The target is ribosome-binding factor A from a Candidatus Aminicenantes bacterium, a protein that helps the small ribosomal subunit mature. The sequence used may represent a single domain.

Target sequence: MAKTRRQERVASLFQEALSEIIRRDLHLVPEAFVTVSGVEMTGDLKVARIYFQIFGQVSPAEILSYLEKRKGFIRRALASKVNLKYNPELIFFLDPRAEHEQKIDQLIEKIKKNESAHN

Starting design, an 85-residue minibinder: HDFSERYTPREARLIYIILELFEKIEDLVKESGLDPELLRRVRNFARSFESRADNNGGLSENVLRQVIAFLENFLSEVQRRVAEQ

Predicted starting complex, target first:
């Protein structure tokens, strides 16, 4: 799908602002490090699709639930950082590419660490 | 590990910076005698990141810079707690 320059610019601004907001607000989940791996805006800029990557030994569902509960706060904080005519609706997704690879890699890494830790 | 064949030169450099930051933080936490849970958190993060880096799982420059920002803040926090002991 062809994206306009405006969609790309807004997505970039959102990614930067969201990264800061999430970093500040995730004090309550100290075992997870959450990054914003992408933002996609609809053409009318009324919806923002936000993709996350998660590092650490945590439930992705728990992180997404936390973000959903904080959506109102995140949306208001984003509005104060990015001056748009309309405040878009936010839809949160786990980055599916990192999710699959993360599960397999975490299992393999646990096996390797258990072997090393017994040394 | 050699990341130069799987990543751009800039991405590889950022990955090496991240790995160096992990090592610095782990060493500081171990030497300081701080909370063992803190060491476990750093190691879990490092293991998760290294696994993702080895499999090229969506580690764009933007994601790598976000990880660096987290680690720099984490290092500063550990240094501050050590100084206050």
């Amino acid at each position: 799908m062809a994206k306009t320059r405006r969609q790309e610019r807004v997505a970039s601004l959102f990614q930067e602002a969201l990264s800061e907001i999430i970093r500040r607000d995730l004090h309550l989940v100290p075992e997870a490090f959450v990054t914003v791996s992408g933002v996609e805006m609809t053409g009318d800029l009324k919806v923002a699709r936000i993709y996350f990557q998660i590092f650490g030994q945590v439930s992705p569902a728990e992180i997404l639930s936390y973000l959903e509960k904080r959506k109102g706060f995140i949306r208001r904080a984003l509005a104060s950082k990015v001056n748009l005519k309309y405040n878009p609706e936010l839809i949160f997704f786990l980055d599916p590419r990192a999710e699959h690879e993360q599960k397999i890699d975490q299992l393999i890494e646990k096996i390797k660490k258990n072997e090393s830790a017994h040394n | 590990h050699d990341f130069s064949e799987r990543y751009t030169p800039r991405e590889a450099r950022l990955i090496y910076i991240i790995l160096e930051l992990f090592e610095k933080i782990e060493d500081l936490v171990k030497e300081s005698g701080l909370d063992p849970e803190l060491l476990r958190r750093v190691r879990n993060f490092a293991r998760s990141f290294e696994s993702r880096a080895d499999n090229n799982g969506g580690l764009s420059e933007n994601v790598l810079r976000q990880v660096i920002a987290f680690l720099e803040n984490f290092l500063s926090e550990v240094q501050r707690r050590v100084a206050e002991q």

The site on the target spans strands carrying Phe33, Thr35, Val36, Ser37, Gln53 and Phe55, loops with Pro30, Glu31, Gly56 and Gln57, and flanking helices with Gln15, Ser19, Arg23 and Glu101. The binder meets it mainly through its third and fourth helices and the loop between them. All structures and effects on binding are computed estimates, untested by experiment. Each mutant is made from the current lead, initially the starting design, and compared with it.

The first mutant has aspartate in place of Asn73, a fourth-helix residue that only grazes the target's Arg23. Once the aspartate is introduced, the predicted interaction strengthens. Asp73 rests against Arg23 and forms a salt bridge with it, so a matching charge probably accounts for the gain. The binder's Glu37 also loses its close approach to the like-charged target Glu31. This mutant becomes the current lead.

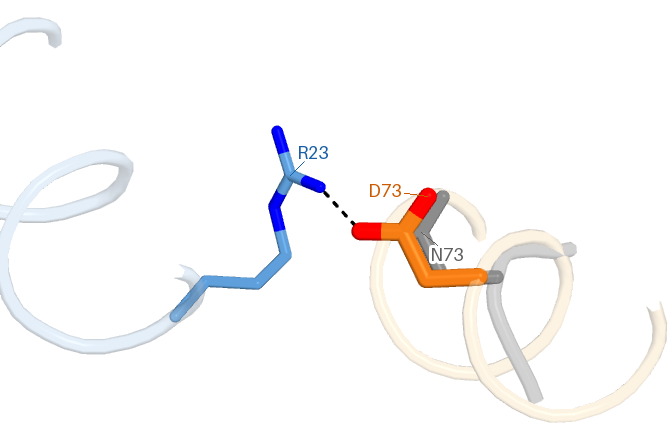
Aspartate in place of Asn73 beside the target's Arg23, with the old side chain gray, the new one orange and target residues blue. These views use one predicted model apiece and draw its polar contacts as dashes; the description keeps to bonds found in a majority of the models.

Next comes lysine in place of Leu59, which lies in the binder's connecting loop and packs against the target's Phe55. Modeling suggests that the binder loses affinity. The pose shifts, Lys59 ends up near the target's positive Arg97, and the binder's Arg52 and Gly58 lose their hydrogen bonds to target Gln53. Trading a hydrophobic contact for charge repulsion is a likely cause.

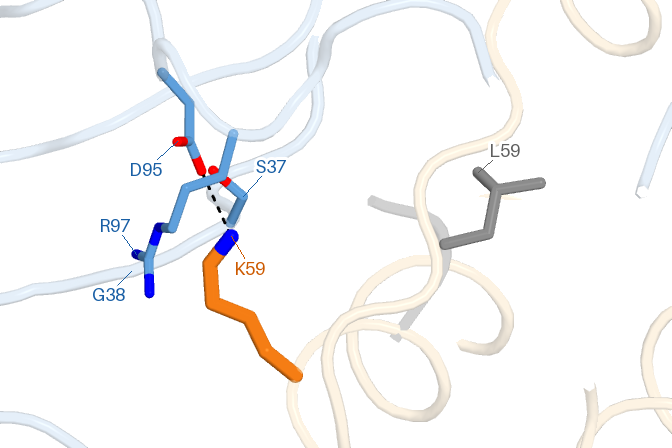
Lysine in place of Leu59 near target Asp95 and Arg97, with the old binder laid onto the new pose.

On the third helix, methionine goes in place of Phe45, which leans on the target's Phe33. The predicted outcome is a gain in binding. Met45 keeps that contact and adds target Glu31 and Ala32, while the binder's Arg52 picks up target Ala98. A flexible hydrophobic chain may follow this surface better than a rigid ring. The current lead now carries Asp73 and Met45.

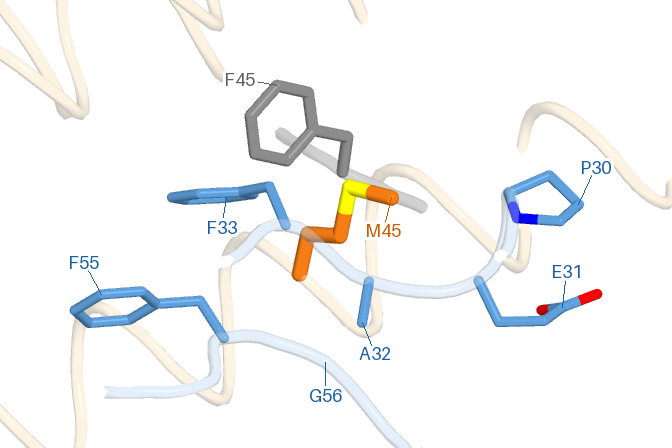
Methionine in place of Phe45, with target Glu31, Ala32 and Phe33.

Back in the loop, valine is tried in place of Leu59, the neighbor of target Phe55. This mutant is predicted to bind more loosely. Val59 makes no lasting contact with the target, and although the binder's Val63 now touches Phe55, its Arg52 loses the hydrogen bond to target Gln53. Valine appears too short to do leucine's job.

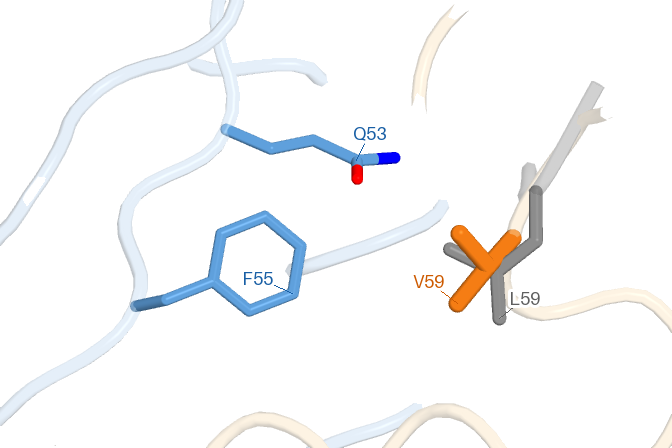
Valine in place of Leu59, with target Gln53 and Phe55.

Tryptophan in place of Leu59 offers a large ring system to the same target Phe55. It is expected to weaken binding greatly. Trp59 does reach Phe55, and new contacts appear elsewhere, but the binder's Ser48 loses its hold on target Phe55 and Gly56, and its Arg52 no longer bonds to target Gln53. The extra bulk seems to displace its neighbors.

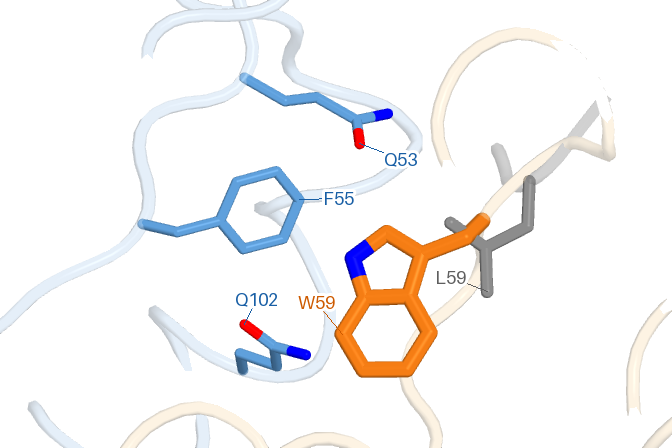
Tryptophan in place of Leu59, with target Gln53, Phe55 and Gln102.

Phenylalanine in place of Leu59 sets a single ring where leucine meets target Phe55. In predicted binding, the advantage goes to the current lead. Phe59 retains the contact, but the backbone of the binder's Gly58 loses its hydrogen bond to target Gln53. All four replacements disturb hydrogen bonding to Gln53, suggesting that leucine's shape both fits Phe55 and keeps the surrounding residues seated.

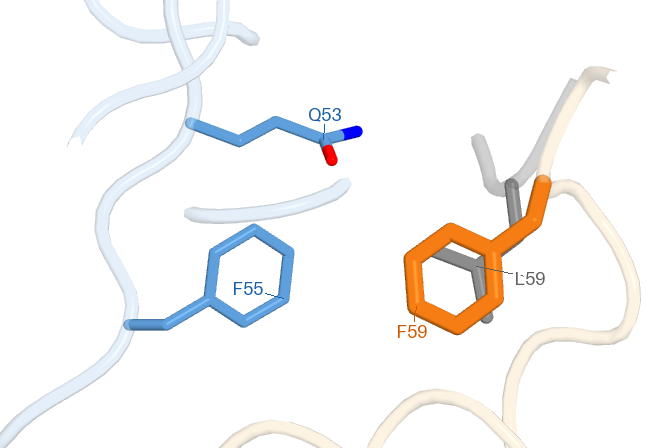
Phenylalanine in place of Leu59, with target Gln53 and Phe55.

On the fourth helix, tryptophan goes in place of Gln66, which lies against target Ser19, Thr35 and Val36 and hydrogen-bonds to the Val36 backbone. With this mutation, the predicted interaction weakens sharply. The complex cannot be modeled with confidence, so no new contacts can be assigned. Plausibly the ring is too bulky and cannot reproduce the amide's hydrogen bond.

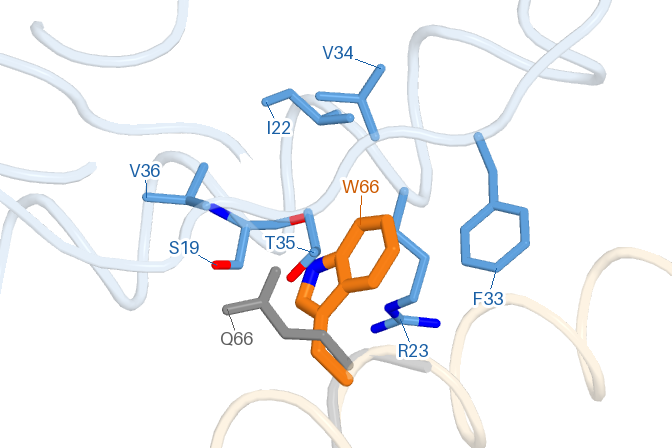
Tryptophan in place of Gln66, with target Ser19, Thr35 and Val36.

The next mutant has lysine in place of Phe49, a third-helix residue stacked against target Phe55. Modeling points to a large loss of affinity. Again no reliable binding arrangement emerges. The likely problem is a charge placed within the hydrophobic group surrounding Phe55.

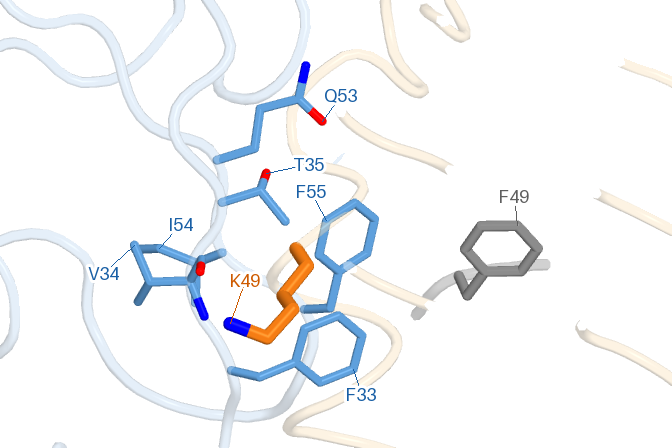
Lysine in place of Phe49 near target Phe33 and Phe55, with the mutant laid onto the earlier design's pose.

Farther along that helix, alanine goes in place of Ser51, which just brushes target Glu101. The computed outcome is no real change in binding. Ala51 has no persistent target contact, so the serine hydroxyl apparently contributes little. The mutation is not carried forward.

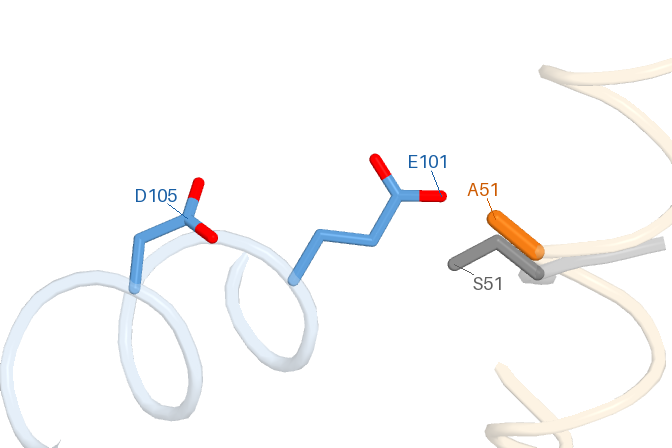
Alanine in place of Ser51, with target Glu101 and Asp105.

Methionine in place of Gln66 puts a nonpolar chain of similar length where glutamine bonds to the target's Val36 backbone. This mutant is predicted to bind far more loosely. Met66 still touches target Ser19 and Thr35 but lets go of Val36. The binder's Asn62 also loses its hydrogen bond to target Gln15, and its Val67 leaves target Phe55. Since size is roughly preserved, the missing amide is the probable cause.

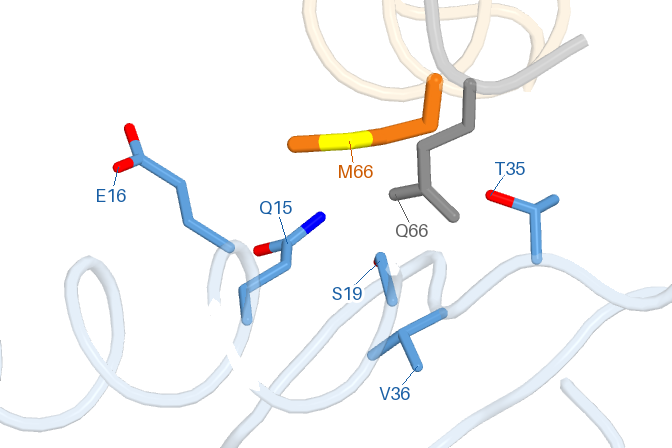
Methionine in place of Gln66, with target Ser19, Thr35 and Val36.

Leucine in place of Ala53 changes a third-helix position that has no regular contact with the target. It is expected to leave binding about as it is. Leu53 does not engage the target either, and the binder's Arg52 slips off target Ala98 at no evident cost. Added hydrophobic surface seems to have no partner here, and alanine stays.

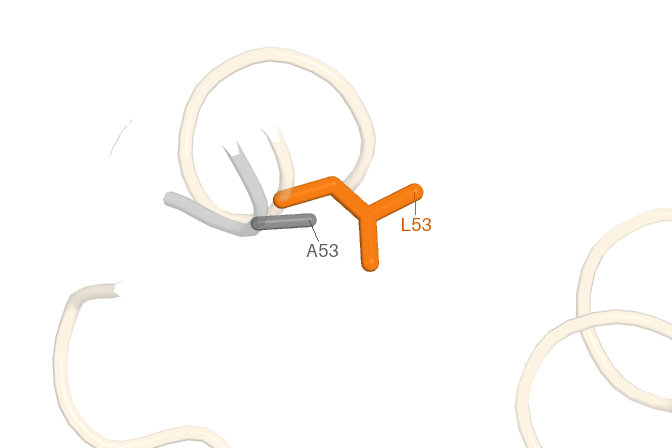
Leucine in place of Ala53, with no target residue close enough to be drawn.

Glycine in place of Met45 removes the side chain lying across target Glu31, Ala32 and Phe33. The predicted comparison favors the current lead. Gly45 only skims target Pro30 and Glu31, and the binder's Ser48 stops packing on target Phe55. New contacts from the fourth helix apparently cannot make up for the uncovered surface, and glycine may also loosen its own helix.

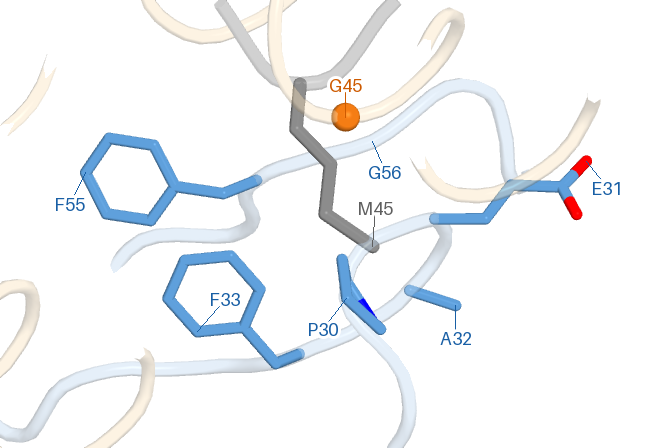
Glycine in place of Met45, with target Pro30, Glu31, Ala32 and Phe33.

On the fourth helix, leucine goes in place of Val63, which sits on target Thr35 and Ser37. Once it is introduced, the modeled interaction weakens greatly. Leu63 keeps both contacts and extends to target Gln53 and Phe55, while the binder's Val67 loses Phe55. Touching more residues need not mean a better fit, and the longer chain probably crowds a tight space.

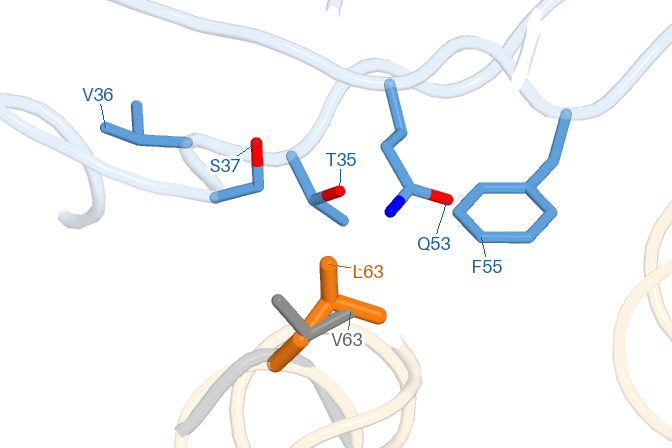
Leucine in place of Val63, with target Thr35, Ser37, Gln53 and Phe55.

Arginine is then tried in place of Ser48, a third-helix residue that nestles against target Phe55 and hydrogen-bonds to the target's Gly56 backbone. Modeling suggests a drop in affinity. Arg48 keeps the hydrogen bond, packs on Gly56 and forms a salt bridge with target Asp105, but gives up Phe55. The close fit of a small residue may be worth more than a peripheral charge pair.

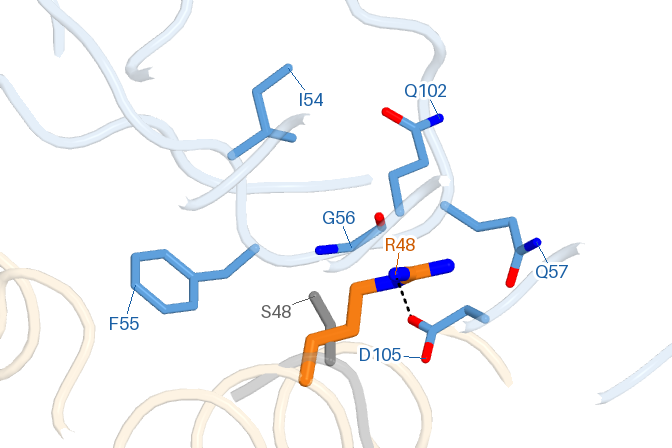
Arginine in place of Ser48, with target Phe55, Gly56 and Asp105.

One turn away, lysine goes in place of Arg52, which hydrogen-bonds to target Gln53 and the Ile54 backbone, packs on Phe55 and Ala98, and forms a salt bridge with Glu101. The predicted outcome is essentially unchanged binding. Lys52 keeps only the Ile54 bond and the Phe55 packing, which may be the contacts that matter most. Losing this residue's bond to Gln53 is therefore unlikely to explain the Leu59 results alone. Arginine is retained.

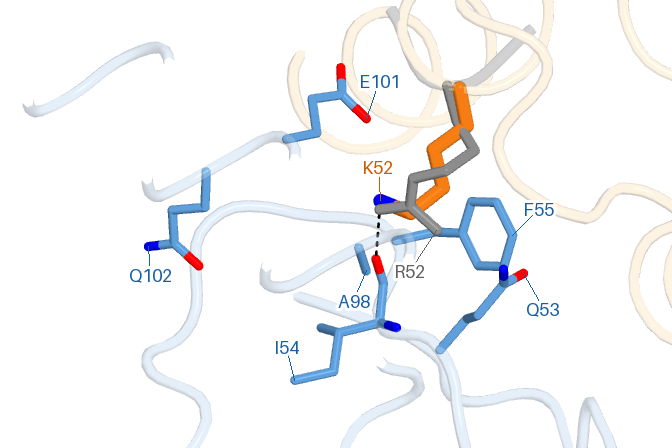
Lysine in place of Arg52, with target Gln53, Ile54, Phe55 and Glu101.

Serine in place of Asp73 changes the residue that forms a salt bridge with target Arg23. This mutant is predicted to bind less tightly. Ser73 scarcely reaches Arg23, and the binder's Arg52 and Val67 lose their contacts with target Ala98 and Phe55, respectively. With both neutral residues, asparagine and serine, trailing aspartate, the negative charge looks like the useful feature.

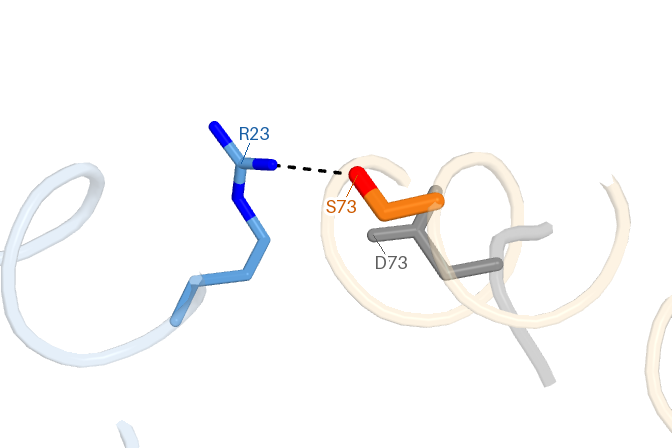
Serine in place of Asp73, with target Arg23.

Phenylalanine goes in place of Glu37, on the third helix, which in the current lead again sits near the like-charged target Glu31. The mutation is expected to weaken binding severely. The pose shifts, Phe37 makes only glancing contact with target Ser12, and the binder's Arg52 loses target Ala98 and its salt bridge with Glu101. The contacts do not explain the shift, but removing an apparent repulsion is evidently no guarantee of improvement.

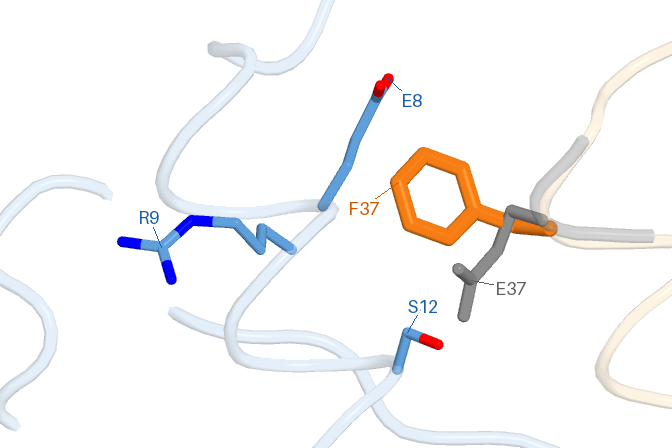
Phenylalanine in place of Glu37 near target Glu8, Arg9 and Ser12, with the old binder laid onto the new pose.

Phenylalanine in place of Gln66 brings an aromatic ring to the spot where glutamine meets target Ser19, Thr35 and Val36. In predicted binding, the current lead is far ahead. Phe66 touches Ser19 and Thr35 but makes no bond to Val36, and the binder's Asn62, Val63 and Val67 lose contacts with target Gln15, Thr35 and Phe55, respectively. Together with tryptophan and methionine, this suggests that glutamine's backbone hydrogen bond anchors the fourth helix.

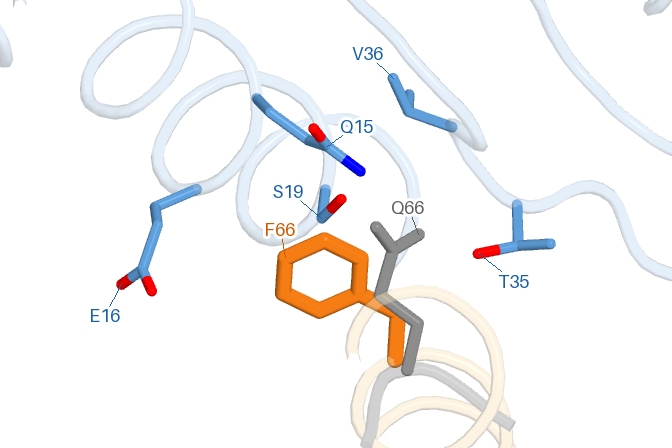
Phenylalanine in place of Gln66, with target Gln15, Ser19, Thr35 and Val36.

On the third helix, asparagine goes in place of Arg41, which in the current lead lies against target Pro30 and Glu31. With asparagine there, the predicted interaction strengthens. Asn41 stays against Glu31 and hydrogen-bonds to the Pro30 backbone. Arginine makes such a bond in the starting design but not in the current lead, so the shorter amide may hold it more reliably. The mutation is kept.

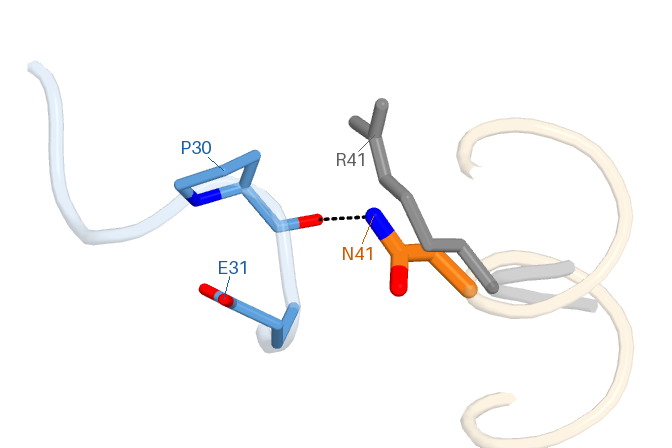
Asparagine in place of Arg41, with target Pro30 and Glu31.

This mutant is the best design overall, combining Asn41, Met45 and Asp73. It is predicted to bind far better than the starting design, and its interface is modeled with confidence.

Final design: HDFSERYTPREARLIYIILELFEKIEDLVKESGLDPELLRNVRNMARSFESRADNNGGLSENVLRQVIAFLEDFLSEVQRRVAEQ

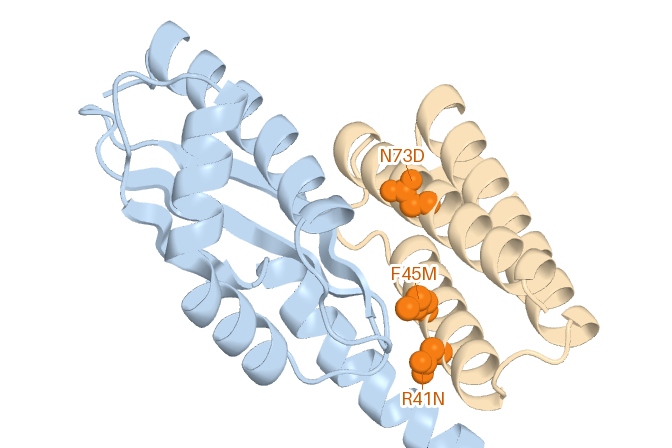
The final complex, with the target pale blue, the binder pale orange and the side chains that differ from the start as orange spheres.

The predictions favor a binder that closely surrounds the target's Phe55 and Phe33. On the binder, that means phenylalanine at 49, leucine at 59, a small serine at 48 and a flexible methionine at 45, with a compact valine at 63 over target Thr35 and Ser37. Around this core they favor precise polar contacts: glutamine at 66 for the target's Val36 backbone, asparagine at 41 for its Pro30 backbone, and aspartate at 73 for its Arg23. Arginine and lysine serve about equally at 52, both reaching target Ile54 and Phe55, while binder positions 51 and 53 tolerate the changes tried.

The predictions disfavor lysine at 49 or 59, shorter or aromatic residues at 59, larger side chains at 48 or 63, glycine at 45, hydrophobic replacements at 66, neutral residues at 73 and phenylalanine at 37. Overall, they reward a close fit, backbone hydrogen bonds and a well-placed charge more than added bulk.